The target was restriction endonuclease subunit S from Planktothrix, possibly a single domain of it.

Target sequence: MSIPPEIEALIEQINRELDEIEELATEGLTIANRFLVLFENNPIFLQISYFFNSVLLYVDKARRDTQNAREQLSQDISPLIISVVIQEVGEYLSTLKGEVSEAKSRTLTYRNRLENLQ

Starting binder sequence: VSFSSRFDSKFNSVFRSLRSRARSNSDGSTDEEEEFWKFGNFDEFLASVRRLVVRDFGGDDEEFYLLL

Structure prediction before any mutation:
């Protein structure tokens, strides 16, 4: 079956934010690791490095969850239940989108903390 | 090798392993790992990461535990 346009829009929004988060966390991790070479045992840079690593792991997980939801709709689904399945997948992706937006907000907070230390 | 450099190497090893499993469908090896992959809530995800990292690190770096 083809995926409904509103589901495609949710997936695109989630993936766009995940790409942004990945870029932010990768840049932040590179900076934090450089400071750890310069300022050994500084607990602030260790905490920041740990957080960005956790964010990158979250990005990988959220991409997998998004793809799994997409694949659920690509299967042959009985016409009797397809509307219920679409509704359930849409609600799941809407919830995931909200969590991804929160992860981005938290990543920006750590990026700002890092910028204040430079 | 400095403490900070050794600490980052240990981090990278643990997180590289976790990210590899997240990208490839790792058919549940333990109940803790299955629970880890079920959550979409970011705060619950971070809590699960802490539990797995503590498990895999083996705790001989007290400063690391203070960061968590």
């Amino acid at each position: 079956m083809s995926i409904p346009p509103e589901i495609e829009a949710l997936i695109e929004q989630i993936n766009r934010e995940l790409d942004e988060i990945e870029e932010l966390a990768t840049e932040g991790l590179t900076i934090a690791n450089r400071f750890l070479v310069l300022f050994e045992n500084n607990p602030i840079f260790l905490q920041i490095s740990y957080f960005f690593n956790s964010v990158l792991l979250y990005v990988d997980k959220a991409r997998r969850d998004t793809q799994n939801a997409r694949e659920q709709l690509s299967q042959d689904i009985s016409p009797l239940i397809i509307s219920v399945v679409i509704q359930e997948v849409g609600e799941y992706l809407s919830t995931l989108k909200g969590e991804v937006s929160e992860a981005k907000s938290r990543t920006l907070t750590y990026r700002n903390r890092l910028e204040n230390l430079q | 090798v400095s403490f900070s450099s050794r600490f980052d190497s240990k981090f990278n090893s643990v997180f590289r392993s976790l990210r590899s499993r997240a990208r490839s469908n790792s058919d549940g090896s333990t109940d803790e790992e299955e629970e880890f992959w079920k959550f979409g809530n970011f705060d619950e995800f971070l809590a699960s990461v802490r539990r797995l990292v503590v498990r895999d690190f083996g705790g001989d770096d007290e400063e690391f535990y203070l960061l968590l």

All structures and binding effects were computed rather than measured.

## Step 1

Replacing D with R at binder position 8 improved predicted binding. In the first helix, D8 had grazed target N33, L36, L46 and S49, whereas R8 grazed E40. Removing a negative charge near that glutamate may have helped, although no salt bridge appeared. This variant became the template.

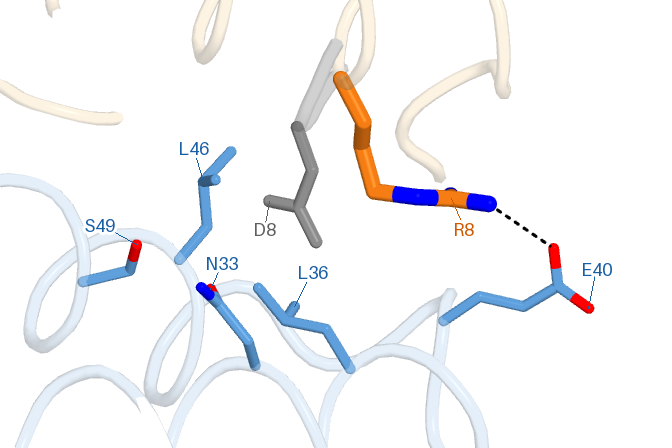
D to R at position 8 near target L36, E40 and L46, with the old side chain gray, the new one orange and target residues blue. Dashes in these pictures mark polar contacts in a single prediction; some don't hold up in repeat predictions, and the text doesn't count them.

## Step 2

With L to N at position 67, the complex was predicted to be looser than with the template. In the fourth helix, L67 had rested against target L46 and Y50, but N67 made no lasting contact. A polar amide presumably suited this hydrophobic patch poorly. The template was retained.

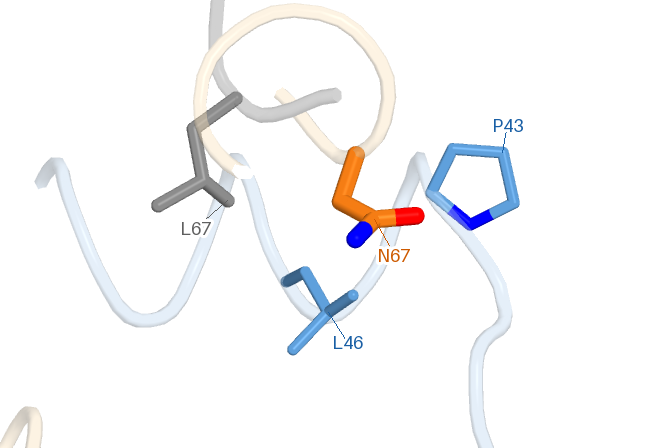
L to N at position 67, with target P43 and L46.

## Step 3

Four replacements, F to Y at position 3, F to H at 15, R to N at 23 and L to F at 67, greatly worsened predicted binding. No reliable pose emerged, and the set was discarded. Binder F15 had lain against target Y50 and N53, and R23 had formed a salt bridge with target D60. Weaker aromatic packing or the lost charge may have contributed.

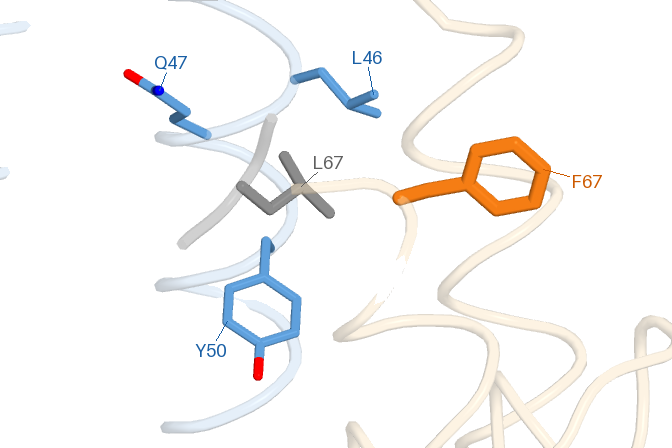
L to F at position 67, with target L46, Q47 and Y50.

## Step 4

With F to M at position 7, F to H at 11, R to E at 19 and L to F at 67, predicted binding fell sharply. The variant could not be placed confidently and was dropped. Binder F7, F11 and L67 had all covered target L46. R19 had paired with target E22 and D60, which a glutamate would be expected to repel.

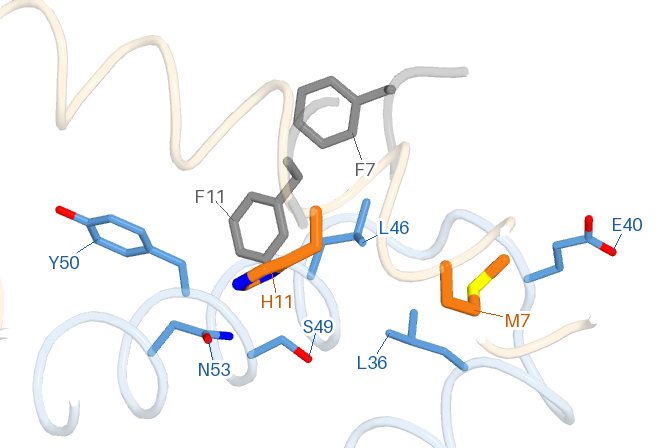
F to H at position 11 and F to M at 7, with target L46, S49 and Y50.

## Step 5

For F to K at position 7, F to G at 15 and F to M at 42, the predicted result was much weaker binding. No dependable pose was found, and the template stood. Three interface rings were removed at once, including binder F42, which had nestled among target F51, Y58, A103 and R106. Their individual costs could not be separated.

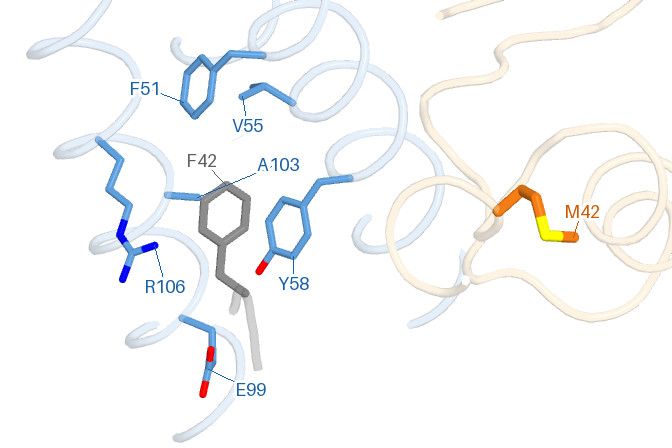
F to M at position 42, with target F51, Y58, A103 and R106.

## Step 6

The complex bearing R to A at position 19, R to T at 23, R to Q at 50 and V to A at 53 was predicted to be far looser. Its pose was uncertain, and it was set aside. Binder R50 and V53 had only brushed target Y50, so the loss of both arginines pairing with target D60 seemed the likelier cause.

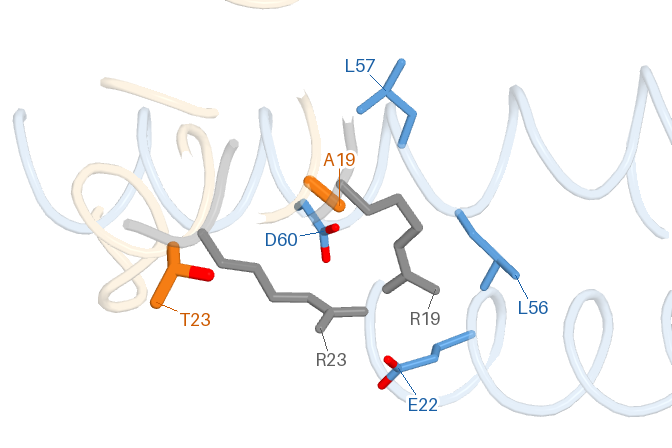
R to A at position 19 and R to T at 23, with target E22 and D60.

## Step 7

Replacing S with L at position 26 left predicted binding about the same. This loop serine had only skimmed target R64, and leucine found no stable partner, consistent with a peripheral position. The template was unchanged.

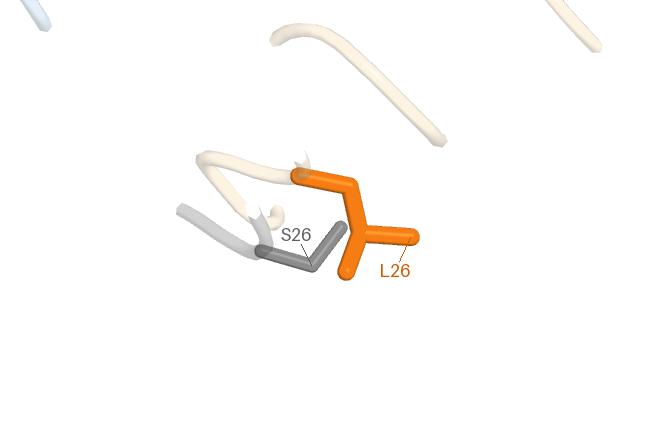
S to L at position 26, with no target residue near enough to draw.

## Step 8

After F to A at position 11, L to R at 18, R to L at 19 and F to V at 42, predicted binding dropped steeply. No trustworthy pose remained, and none of the four was kept. The set shrank two aromatic contacts, removed the charge facing target E22 and D60, and introduced one where binder L18 had met hydrophobic target L57. Any of these could have mattered.

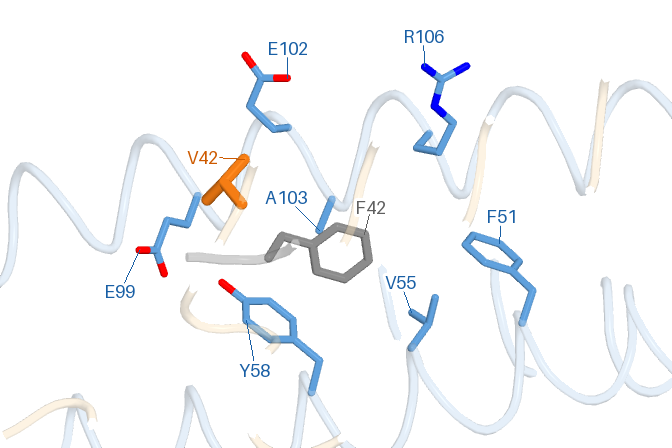
F to V at position 42, with target F51, Y58, A103 and R106.

## Step 9

For L to M at position 18, F to L at 39 and D to N at 43, the computed outcome was weaker binding. Binder M18 still touched target L57, and L39 kept a backbone hydrogen bond to target K61. N43 hydrogen-bonded to target E102 and R106, relieving a like-charge approach to the former but giving up a salt bridge with the latter. That exchange may have been unfavorable, though it was not tested alone. The template stayed.

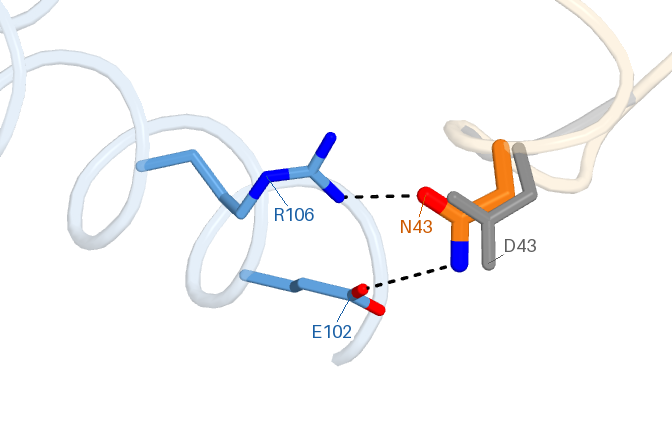
D to N at position 43, with target E102 and R106.

## Step 10

With S to Q at position 2, F to L at 15, N to M at 41 and F to Q at 45, the complex was expected to be much looser. It had no credible pose and was not pursued. Binder S2 and N41 had made little contact, which pointed to the two lost rings. F45, in the third helix, had spanned target L57, Y58 and K61, a surface probably ill suited to glutamine.

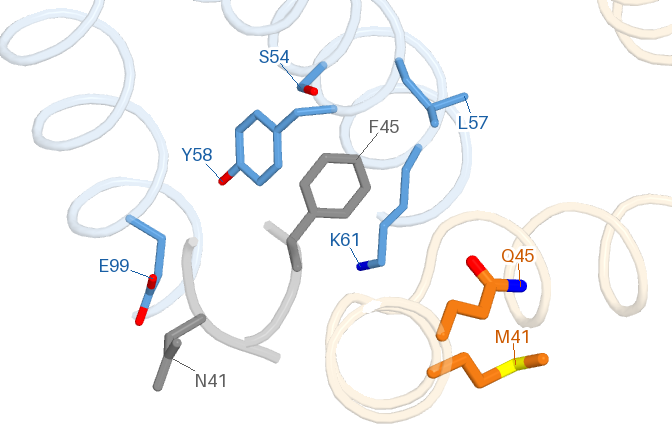
F to Q at position 45 and N to M at 41, with target L57, Y58, K61 and E99.

## Step 11

Together, V to Q at position 1, F to W at 11 and F to V at 36 greatly improved predicted binding. Position 1 stayed free of steady contacts, and binder V36 retained only light contact with target L57 and K61. W11 lay against target L46 and Y50, as F11 had, but no longer S49. Binder S4 gained contacts with target N41 and L46, and F15 with target S54, suggesting a reseated first helix. All three replacements entered the template.

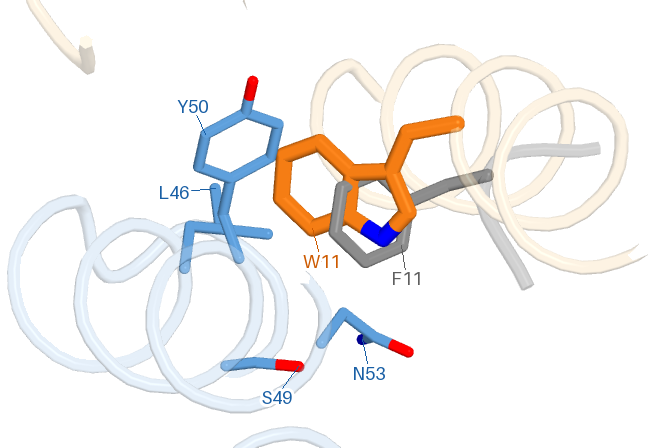
F to W at position 11, with target L46, S49, Y50 and N53.

## Step 12

With R to K at position 23, S to R at 26 and F to Y at 39, predicted binding went down. Binder K23 lacked arginine's salt bridge to target D60, and R26 lost serine's backbone hydrogen bond to target R64. F39, by now resting on target Y92, T95 and L96, gave way to a tyrosine that merely grazed K61. These losses plausibly added up, and the template was kept.

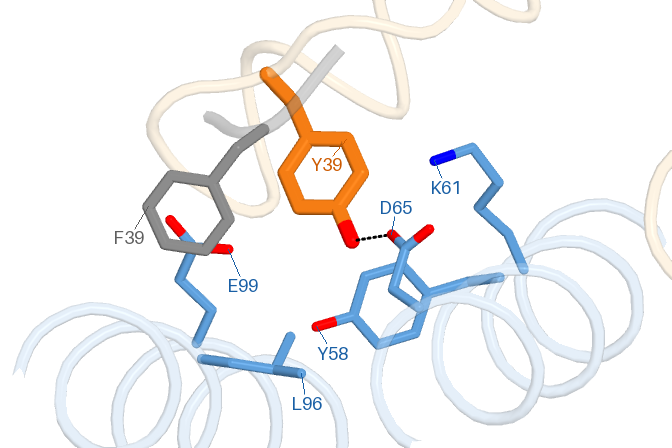
F to Y at position 39, with target Y58, K61 and L96.

## Step 13

Reverting W to F at position 11 was predicted to give much weaker binding. Binder F11 touched target S49 and Y50 but not L46, and the contacts that binder S4 and F15 had gained in step 11 disappeared. This single replacement isolated the tryptophan's contribution, suggesting that its larger ring bridged L46 and Y50 and positioned the helix. W11 was retained.

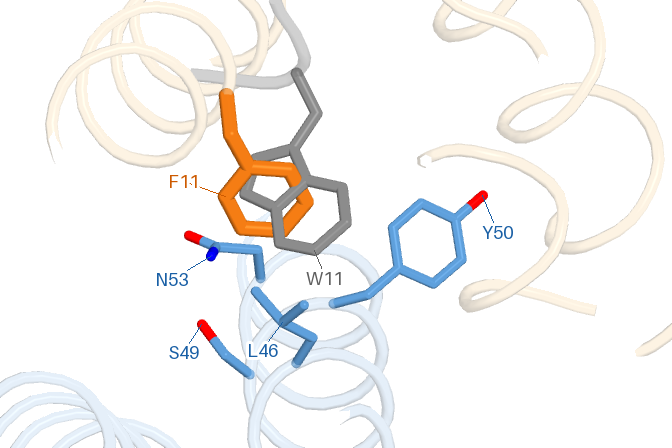
W to F at position 11, with target L46, S49, Y50 and N53.

## Step 14

The complex bearing F to A at position 39, N to T at 41, Y to D at 65 and L to F at 66 was predicted to be tighter. Binder A39 exchanged packing on target Y92, T95 and L96 for a backbone hydrogen bond to K61. T41 still met target E99, and position 65 remained unengaged. F66, unlike leucine, reached target P43 and L46. This added hydrophobic contact may have helped, but no replacement was isolated. All four joined the template.

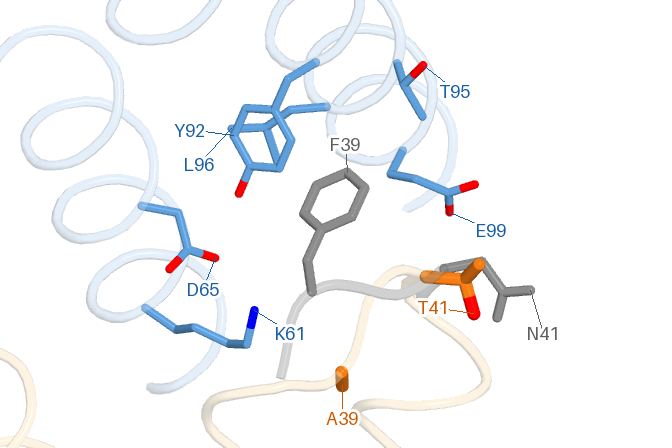
F to A at position 39 and N to T at 41, with target K61, L96 and E99.

## Step 15

Replacing S with G at position 24 worsened predicted binding. Neither residue held a contact with the target, yet binder R19 lost its salt bridge to target E22, and N25 and S26 lost hydrogen bonds to target R64. Glycine may have loosened the end of the first helix. S24 stayed.

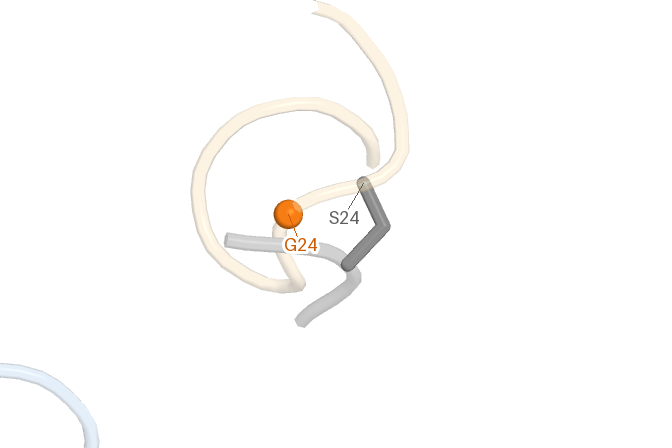
S to G at position 24, with no target residue near enough to draw.

## Step 16

With R to E at positions 19 and 23, N to Q at 25 and F to I at 45, predicted binding declined severely. No convincing pose was obtained, and the template stood. Both arginines had paired with target E22 and D60, so charge repulsion was plausible. Binder N25's hydrogen bond to target R64 and F45's packing may also have suffered.

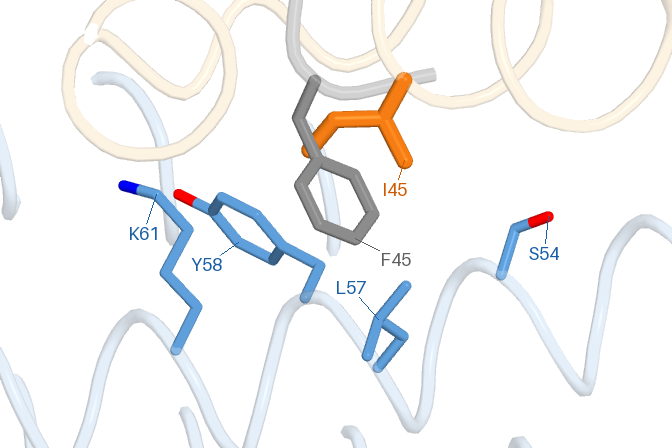
F to I at position 45, with target L57, Y58 and K61.

## Final design and target preferences

The best design, from step 14, had a confidently modelled interface and was predicted to bind far better than the starting binder.

Final binder sequence: QSFSSRFRSKWNSVFRSLRSRARSNSDGSTDEEEEVWKAGTFDEFLASVRRLVVRDFGGDDEEFDFLL

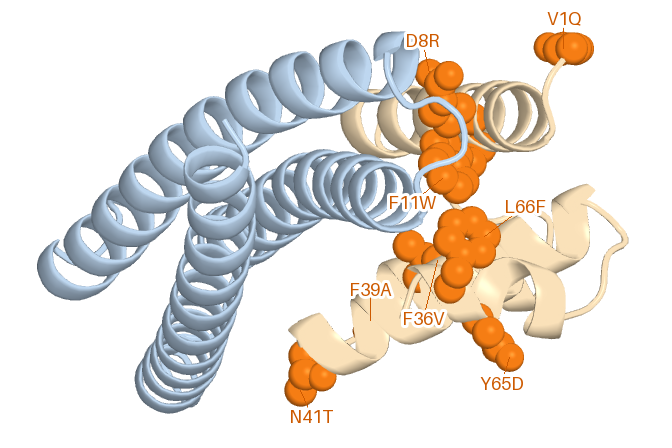
The final complex, with the target pale blue, the binder pale orange and side chains that differ from the start as orange spheres.

The predictions favored hydrophobic coverage of target L46 and Y50, most clearly by tryptophan at binder position 11, supported by leucine at 67 and possibly phenylalanine at 66. Arginine was preferred to aspartate at 8. The modelled interface also rested on binder F15, F42 and F45 along target Y50 to Y58, and on L18 and W37 against target L57. Among charged contacts, it featured arginines at 19 and 23 facing target E22 and D60, and aspartate at 43 facing target R106. Evidence for most of these positions came from contacts or combined replacements.

The predictions disfavored phenylalanine in place of W11, asparagine at 67 and glycine at 24. Less directly, they argued against shrinking the central aromatic side chains, making them polar, or removing or reversing the positive charges opposite the target's acidic patch.